# Design review: a minibinder against phosphopantetheine adenylyltransferase

A loop leucine stood out at this site on phosphopantetheine adenylyltransferase from Leuconostoc mesenteroides subsp. mesenteroides, meeting both the sheet and the helix of a 72-residue minibinder. All structures and binding effects described here were computed, and none was measured.

Target sequence: MSIAVFPGSFDPLTNGHLDIIKRASGIFEKVIVGVGNNTSKAALFTPQEKMTLISTVVKDLPNVEVAIMKGLTVQFMNEVGAKYIVRGLRNGKDFEYERDIAGMNSALADVETVLLLAKPKNQNISSSMVKEIGSMGADNMVKFVPKAIVEALKERLNAQKK

Starting binder sequence: GKELERTLEVAGERYVVEAAREGDELYASLIAVDDNNRLGLKVKAKNLDEAAQLMDLMAGVLRYEIEVMAKL

The predicted pose of the binder on its target:
Amino acid sequence: MSIAVFPGSFDPLTNGHLDIIKRASGIFEKVIVGVGNNTSKAALFTPQEKMTLISTVVKDLPNVEVAIMKGLTVQFMNEVGAKYIVRGLRNGKDFEYERDIAGMNSALADVETVLLLAKPKNQNISSSMVKEIGSMGADNMVKFVPKAIVEALKERLNAQKK
Amino acid sequence: GKELERTLEVAGERYVVEAAREGDELYASLIAVDDNNRLGLKVKAKNLDEAAQLMDLMAGVLRYEIEVMAKL
């Protein structure tokens, strides 16, 4: 059984992330969206909040699960029997980072990294960009994040201004 | 017993990478110190040189997952 993990902070999940999840779900028998448990005080959502939000977004994808990862991604993969890491690439800088990390992960565990190229419309979307433009009161956030997340995002960003 | 150890701090949290023997087997490990010693990855090494290399890789991956992935 081919099990892939898509690891990330997902703070918040973006339309770029969702595109990768959907495409990975068509490649692998099972996809686990792995939410990192390393939160800074600057994090917008707790790991539990992220798990709830992402589960809502992916509820109609029957072979996609969401989990909070403790420790390194490869440790989590060993615990769940996953062989593949999936990551998205938006640009050449992403490639350099992901190539280097893939080499390190393969030296630490028996895992493979599968890299999917972001579609052009998603190449400029990141969680950091979403936080920045959302904090400035930007309209039309549905262009960047799934509709199910828009209200939680607006509420959380508005609360941080106070 | 423990033969190599290095403490590191990532995003305000403390971690240890170490090489230790359990019986005849040598292992490299990553341990989160302040979170009830949550066990990280544990990898068998052939010798101390390999264990040290694995410790460096564990530290690098940890920094990426905490500091880089958060921005993506």

That leucine was target Leu72, distinct from the binder's own terminal Leu72. It touched binder Leu30, Val61, Leu62 and Glu65. The binder helix also covered target Ile101, Met104 and Leu108, and made hydrogen bonds to target Thr73, Arg87 and Glu98. Each variant was built from, and compared with, the working design, meaning the best design up to that point.

## p.Leu62Met and p.Met69Ala

Together, the helix mutations p.Leu62Met and p.Met69Ala greatly reduced predicted binding. Binder Met62 still rested on target Leu72, but Ala69 lacked the methionine's reach to target Pro7, Gly8 and Arg87. Binder Tyr64 also lost its hydrogen bond to target Arg87. The vacated space may have mattered, though neither mutation was tested alone.

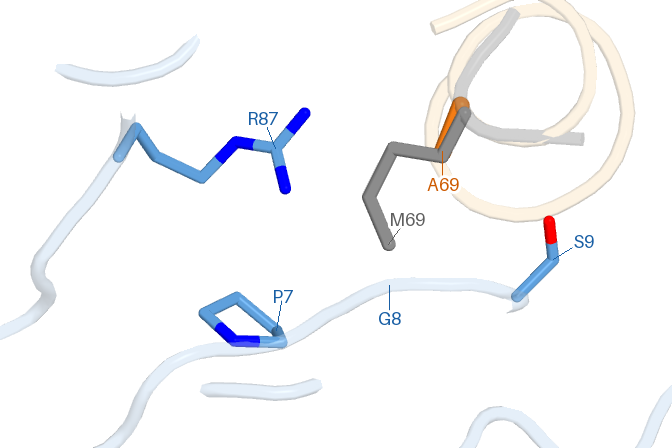
The p.Met69Ala site, with the old side chain gray, the new one orange, and target Pro7, Gly8, Ser9 and Arg87 blue. Here and below, any dashes link polar atoms that lie close in one sampled model; only those that persist from model to model count as bonds in the text.

## p.Arg38Lys and p.Tyr64Lys

The variant carrying p.Arg38Lys and p.Tyr64Lys ranked lower. On the binder's fourth strand, Lys38 gained a salt bridge to target Glu79. In the helix, Lys64 kept contact with target Ile101 but lost the tyrosine's hydrogen bonds to target Arg87 and Glu98. A hydroxyl can both donate and accept such bonds, whereas a charged lysine only donates.

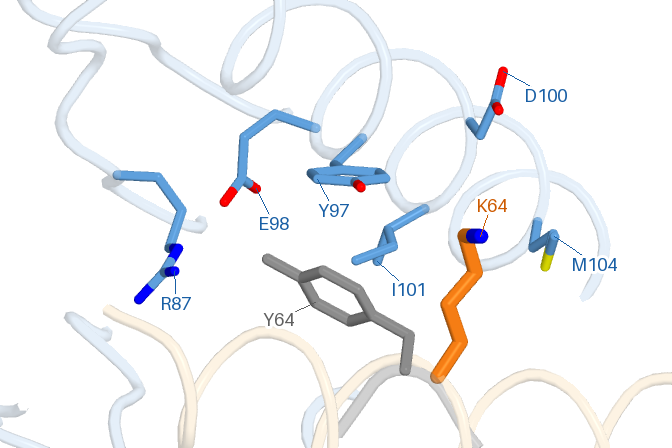
Binder p.Tyr64Lys beside target Arg87, Glu98 and Ile101.

## p.Glu65Asp and p.Ile66Val

Shortening two helix side chains with p.Glu65Asp and p.Ile66Val gave a poorer predicted binder. Binder Asp65 preserved the hydrogen bonds to target Thr73 but no longer lay against target Leu72, while Val66 lost a faint contact with target Asn38. Glutamate's extra methylene may have allowed packing and bonding at once.

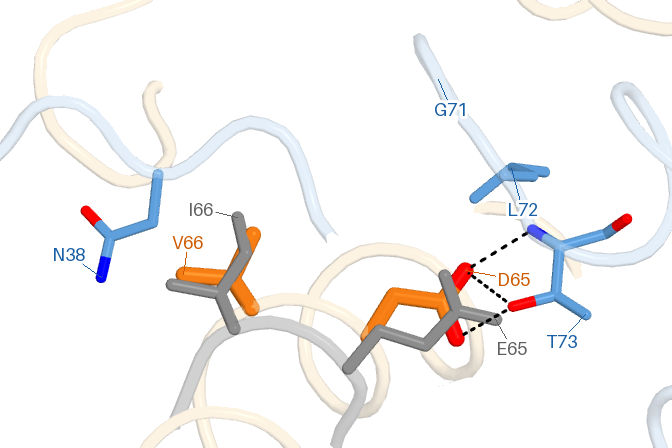
Binder p.Glu65Asp and p.Ile66Val with target Asn38, Leu72 and Thr73.

## p.Leu62Ala

On its own, p.Leu62Ala reduced predicted binding. Binder Leu62 had nestled against target Leu72, which alanine only grazed. No other contact changed, so poorer burial of that hydrophobic side chain was the likely cost. The starting sequence remained the working design.

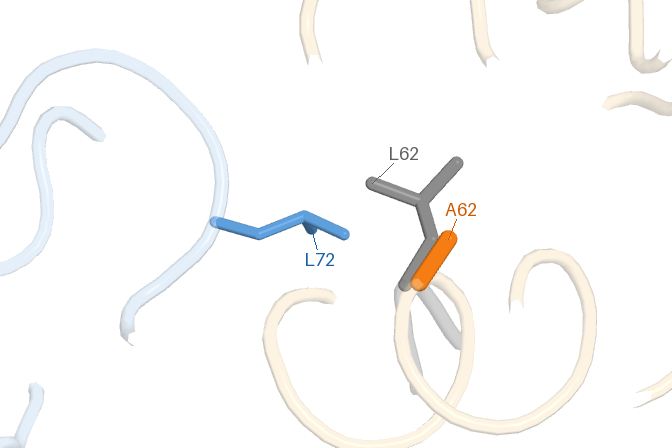
Binder p.Leu62Ala opposite target Leu72.

## p.Gly40Leu

Predicted binding improved with p.Gly40Leu, and this variant became the working design. Glycine on the binder's fourth strand had only brushed target Gln75. Leucine packed against target Gly71 and formed a backbone-to-backbone hydrogen bond with target Leu72, which gained packing from binder Leu41 while losing it from binder Leu62. Replacing flexible glycine plausibly steadied the strand against the target loop.

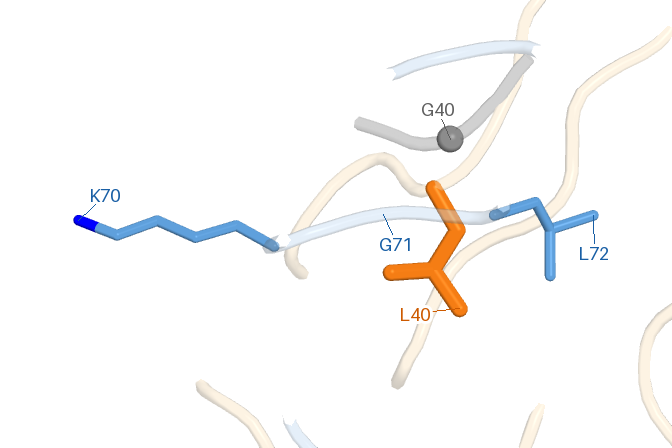
Binder p.Gly40Leu alongside target Lys70, Gly71 and Leu72.

## p.Leu54Phe and p.Tyr64Ile

With p.Leu54Phe and p.Tyr64Ile in its helix, the binder was predicted to bind more weakly. Its Phe54 settled onto target Leu108 and its Ile64 onto target Ile101 and Met104, but the hydrogen bonds to target Arg87 and Glu98 disappeared. The new hydrophobic contacts apparently did not cover the losses.

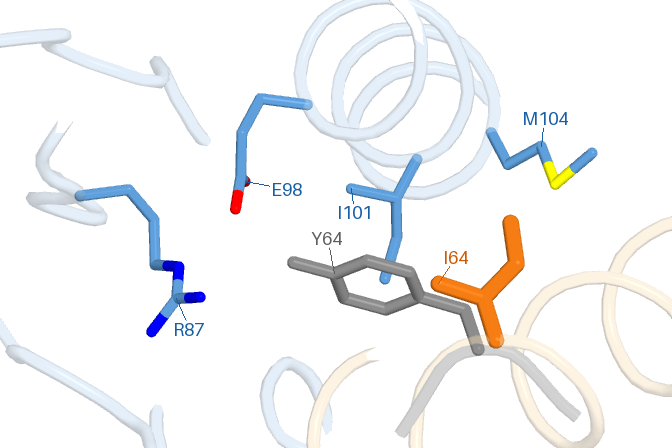
Binder p.Tyr64Ile among target Arg87, Glu98, Ile101 and Met104.

## p.Leu40Val and p.Leu72Phe

Combining p.Leu40Val and p.Leu72Phe lowered the ranking. Binder Val40 touched target Gly71 and Leu72 but lost the backbone hydrogen bond. The binder's terminal leucine had made only glancing contacts in the working design, whereas phenylalanine lay against target Asp94 and bonded through its backbone to target Ser127. The loss at the strand may have outweighed those gains.

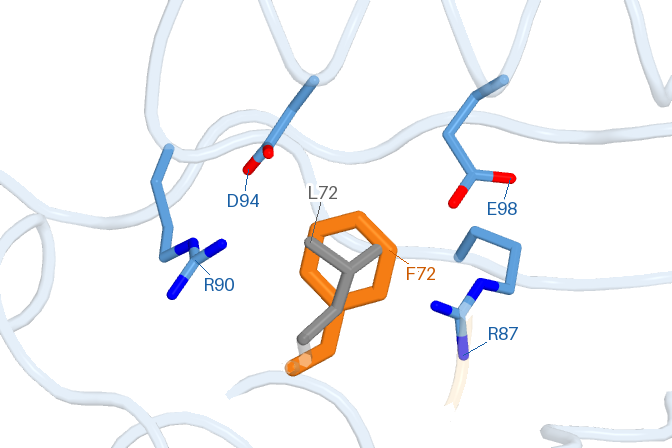
Binder p.Leu72Phe near target Arg87, Arg90, Asp94 and Glu98.

## p.Lys42Met and p.Leu57Glu

Predicted binding was essentially unchanged by p.Lys42Met and p.Leu57Glu, and neither was kept. Binder Met42 gave up a marginal contact with target Gln75. In the helix, Glu57 still covered target Met104 and Leu108 and added target Ala107. Its methylene groups may have stood in for leucine at the edge of this hydrophobic patch.

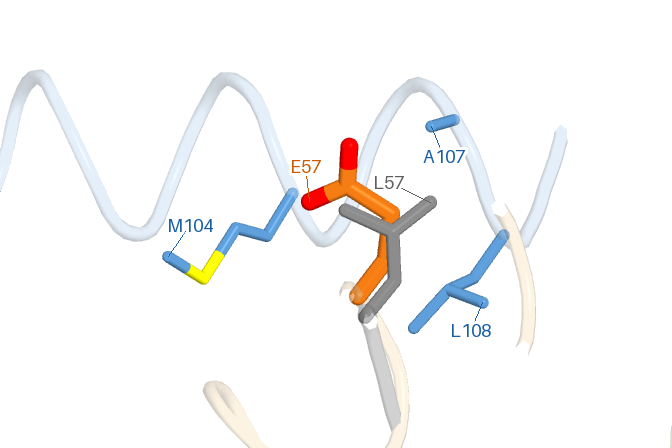
Binder p.Leu57Glu with target Met104, Ala107 and Leu108.

## p.Leu40Ile and p.Leu62Gly

The pair p.Leu40Ile and p.Leu62Gly made a much poorer predicted binder. Like valine, the β-branched binder Ile40 touched target Gly71 and Leu72 without the backbone hydrogen bond. Binder position 62 only skimmed target Leu72 before and after, but glycine may have loosened the helix, whose Met58, Val61 and Met69 all lost contacts.

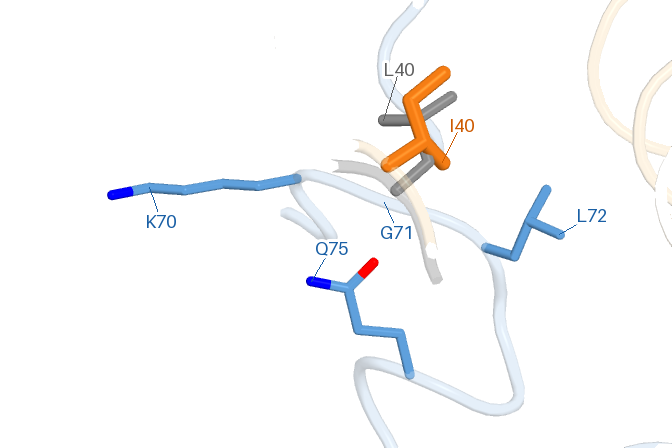
Binder p.Leu40Ile next to target Gly71, Leu72 and Gln75.

## p.Leu40Pro and p.Glu65Lys

After p.Leu40Pro and p.Glu65Lys, the design ranked far lower. Its placement was too uncertain for contacts to be assigned. Proline lacks an amide hydrogen and fits strands poorly, while lysine reversed the charge of the group that had bonded to target Thr73. Either could have disrupted the interface.

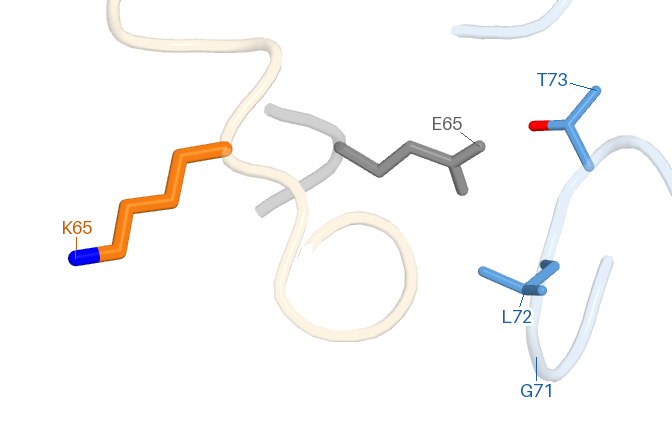
Binder p.Glu65Lys with target Gly71, Leu72 and Thr73.

## p.Glu13Arg and p.Leu62Val

Introducing p.Glu13Arg and p.Leu62Val reduced predicted binding. Arg13, on the binder's second strand, scarcely reached target Thr39, and Val62 touched target Leu72 as lightly as leucine had. Binder Tyr64 lost its hydrogen bond to target Arg87, but contacts at the mutated positions explained little.

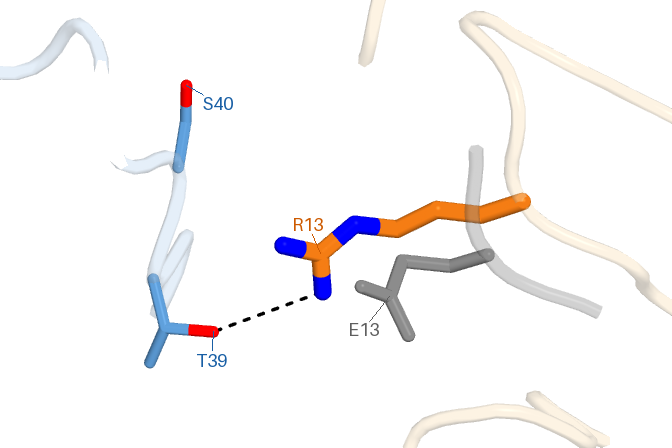
Binder p.Glu13Arg near target Thr39 and Ser40.

## p.Val43Arg and p.Tyr64Met

A variant with p.Val43Arg and p.Tyr64Met was predicted to bind far more weakly. Arg43, on the binder's fourth strand, gained a hydrogen bond to the backbone of target Leu108. Binder Met64 spread over target Tyr97, Ile101 and Met104 but did not bond to target Arg87 or Glu98, again suggesting that packing could not replace the hydroxyl.

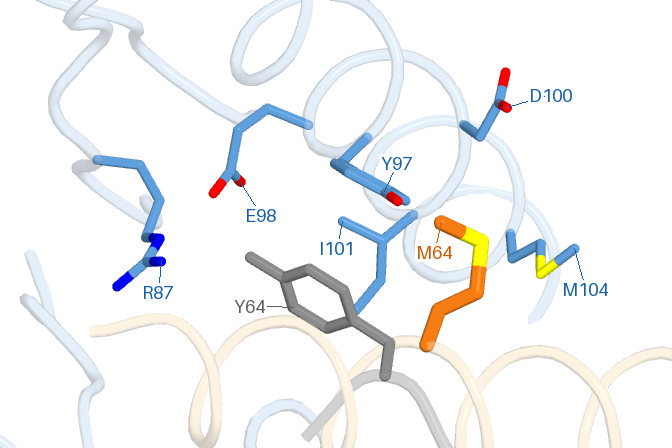
Binder p.Tyr64Met among target Arg87, Tyr97, Glu98, Ile101 and Met104.

## p.Glu65Thr

The single mutation p.Glu65Thr sharply reduced predicted binding. Threonine lost the hydrogen bonds to the side chain and backbone of target Thr73 and hardly reached target Leu72. The binder shifted, its Leu57 leaving target Met104 and its Met58 leaving target Leu108. The long, acidic glutamate therefore appeared to anchor the helix.

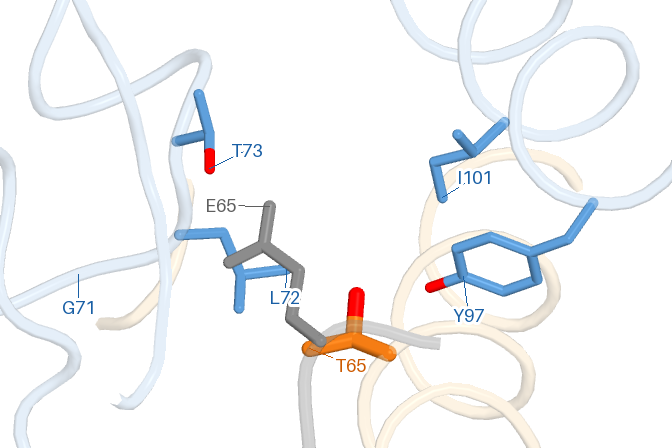
Binder p.Glu65Thr with target Leu72, Thr73, Tyr97 and Ile101.

## p.Leu62His and p.Met69Ile

Pairing p.Leu62His with p.Met69Ile produced a far poorer predicted binder. Binder His62 packed against target Leu72, but Ile69 retained only target Gly8, losing Pro7 and Arg87. The bond from binder Tyr64 to target Arg87 also went. Isoleucine's shorter reach, or a polar ring beside a leucine, could have contributed.

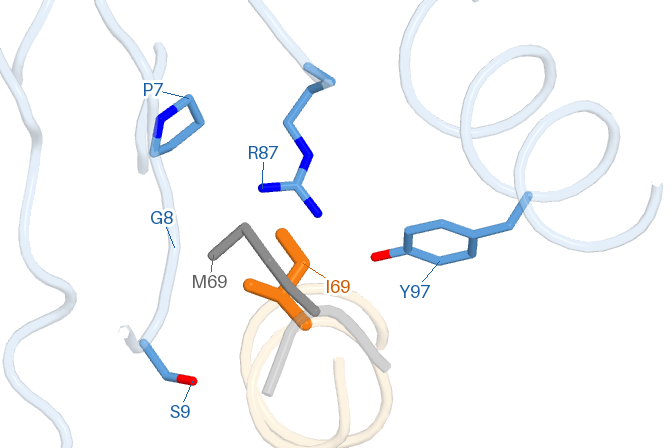
Binder p.Met69Ile beside target Pro7, Gly8 and Arg87.

## p.Ala70Pro and p.Leu72Arg

With p.Ala70Pro and p.Leu72Arg, the binder was predicted to bind more tightly, and both entered the working design. Pro70, near the end of its helix, rested on target Ser9. Binder Arg72 replaced glancing contacts with salt bridges to target Asp94 and Glu98, plus hydrogen bonds to target His17 and the Gly88 backbone. These gains seemingly outweighed any repulsion from nearby target Arg87 and Arg90, though each mutation's share was unresolved.

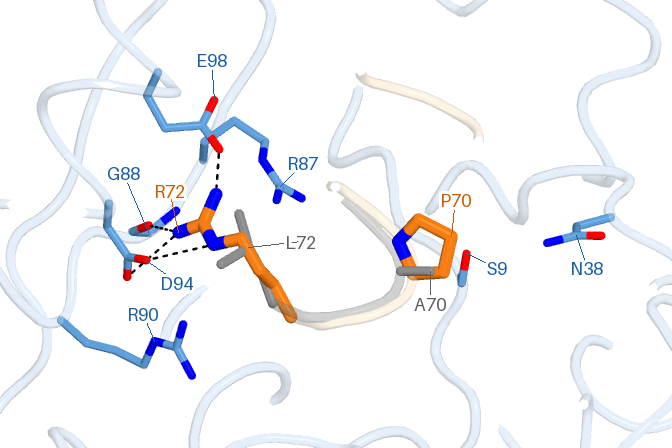
Binder p.Leu72Arg and p.Ala70Pro with target Ser9, Gly88, Asp94 and Glu98.

## p.Tyr64Arg and p.Arg72Ile

Predicted binding fell steeply with p.Tyr64Arg and p.Arg72Ile. Binder Arg64 lay along target Tyr97 and Ile101 without the tyrosine's hydrogen bonds, and Ile72 merely grazed target Arg90, forfeiting the salt bridges. Stripping polar partners from the target's charged cluster probably accounted for much of the drop.

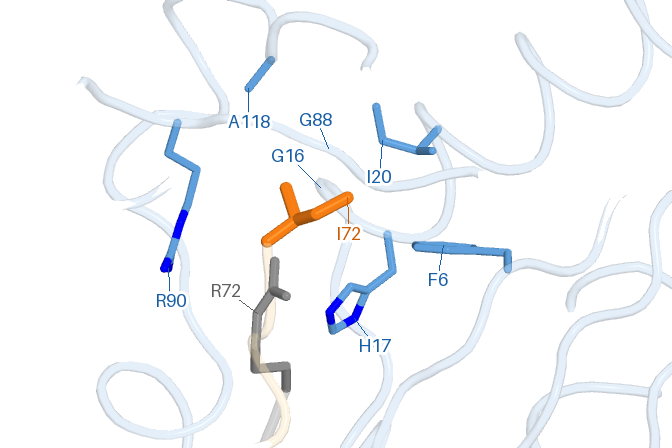
Binder p.Arg72Ile near target His17, Gly88 and Arg90, with the old binder superimposed on the new pose.

## p.Lys71Ala and p.Arg72His

The combination of p.Lys71Ala and p.Arg72His ranked lower. Binder position 71 stayed in faint contact with target Ser126 and Ser128. Binder His72 kept the backbone bond to target His17 and added a hydrogen bond to target Arg90, but lost the salt bridges to target Asp94 and Glu98. Histidine was probably too short and too weakly charged to replace arginine.

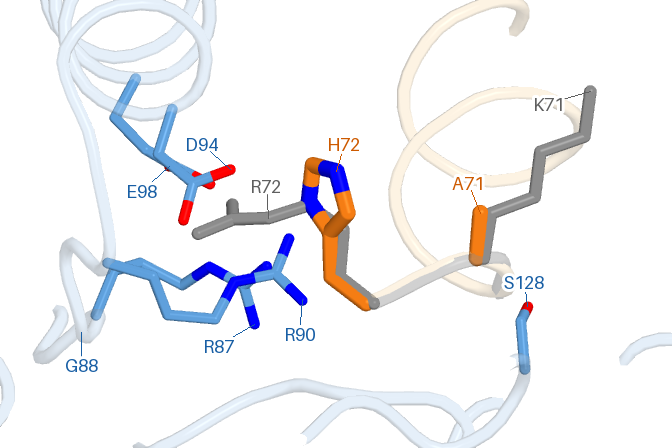
Binder p.Arg72His and p.Lys71Ala with target Arg90, Asp94, Glu98 and Ser128.

## p.Glu13Arg and p.Leu41Asn

Together, p.Glu13Arg and p.Leu41Asn gave a better predicted binder, and both were kept. Binder position 13 had no stable target contact before or after. On the fourth strand, Leu41 had touched target Leu72, Val74, Gln75 and Leu108; asparagine kept the Leu72 contact and hydrogen-bonded to Gln75. Binder Leu62 also regained its packing against target Leu72. The pairing of amides was a plausible benefit, but an indirect effect of binder Arg13 could not be excluded.

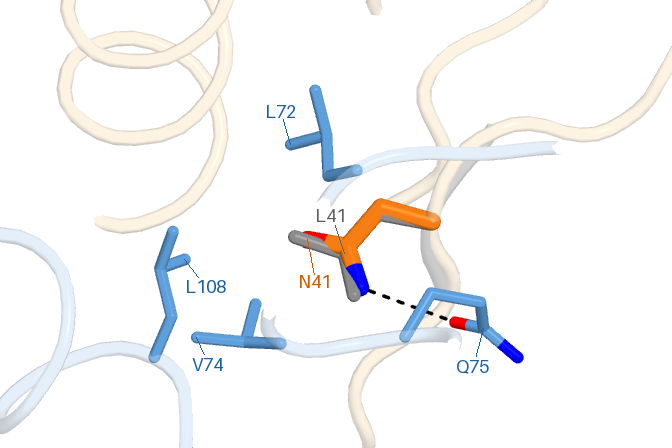
Binder p.Leu41Asn beside target Leu72, Val74, Gln75 and Leu108.

## The resulting design

The best design carried p.Glu13Arg, p.Gly40Leu, p.Leu41Asn, p.Ala70Pro and p.Leu72Arg. It ranked far higher than the start, and its interface was predicted with confidence.

Final binder sequence: GKELERTLEVAGRRYVVEAAREGDELYASLIAVDDNNRLLNKVKAKNLDEAAQLMDLMAGVLRYEIEVMPKR

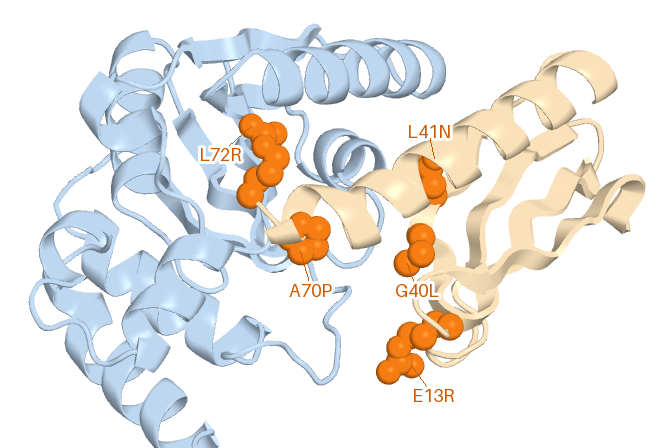
The whole final complex, with the target pale blue, the binder pale orange and side chains that differ from the start as orange spheres.

## What the predictions favored

Along target Gly71 to Gln75, the predictions favored binder Leu40 for packing and backbone pairing, Leu62 for hydrophobic cover, and Glu65 for hydrogen bonds to target Thr73. Single mutations supported each of these choices. A small amide at binder position 41, facing target Gln75, had support only as part of a pair.

Binder Leu57, Met58 and Val61 supplied nonpolar cover for the patch around target Met104 and Leu108, although glutamate appeared tolerable at 57. Paired mutations pointed to binder Tyr64 for bridging target Arg87 and Glu98, a long, flexible Met69 against target Pro7 and Gly8, and Pro70 together with a terminal arginine reaching target Asp94 and Glu98.

The changes to avoid in the binder, on these predictions, were shortening or reversing the charge of Glu65, placing glycine, proline or β-branched residues at 40, and replacing Leu62, Tyr64, Met69 or Arg72. Around the target's charged cluster, every variant that traded the tyrosine's hydrogen bonds for packing ranked lower.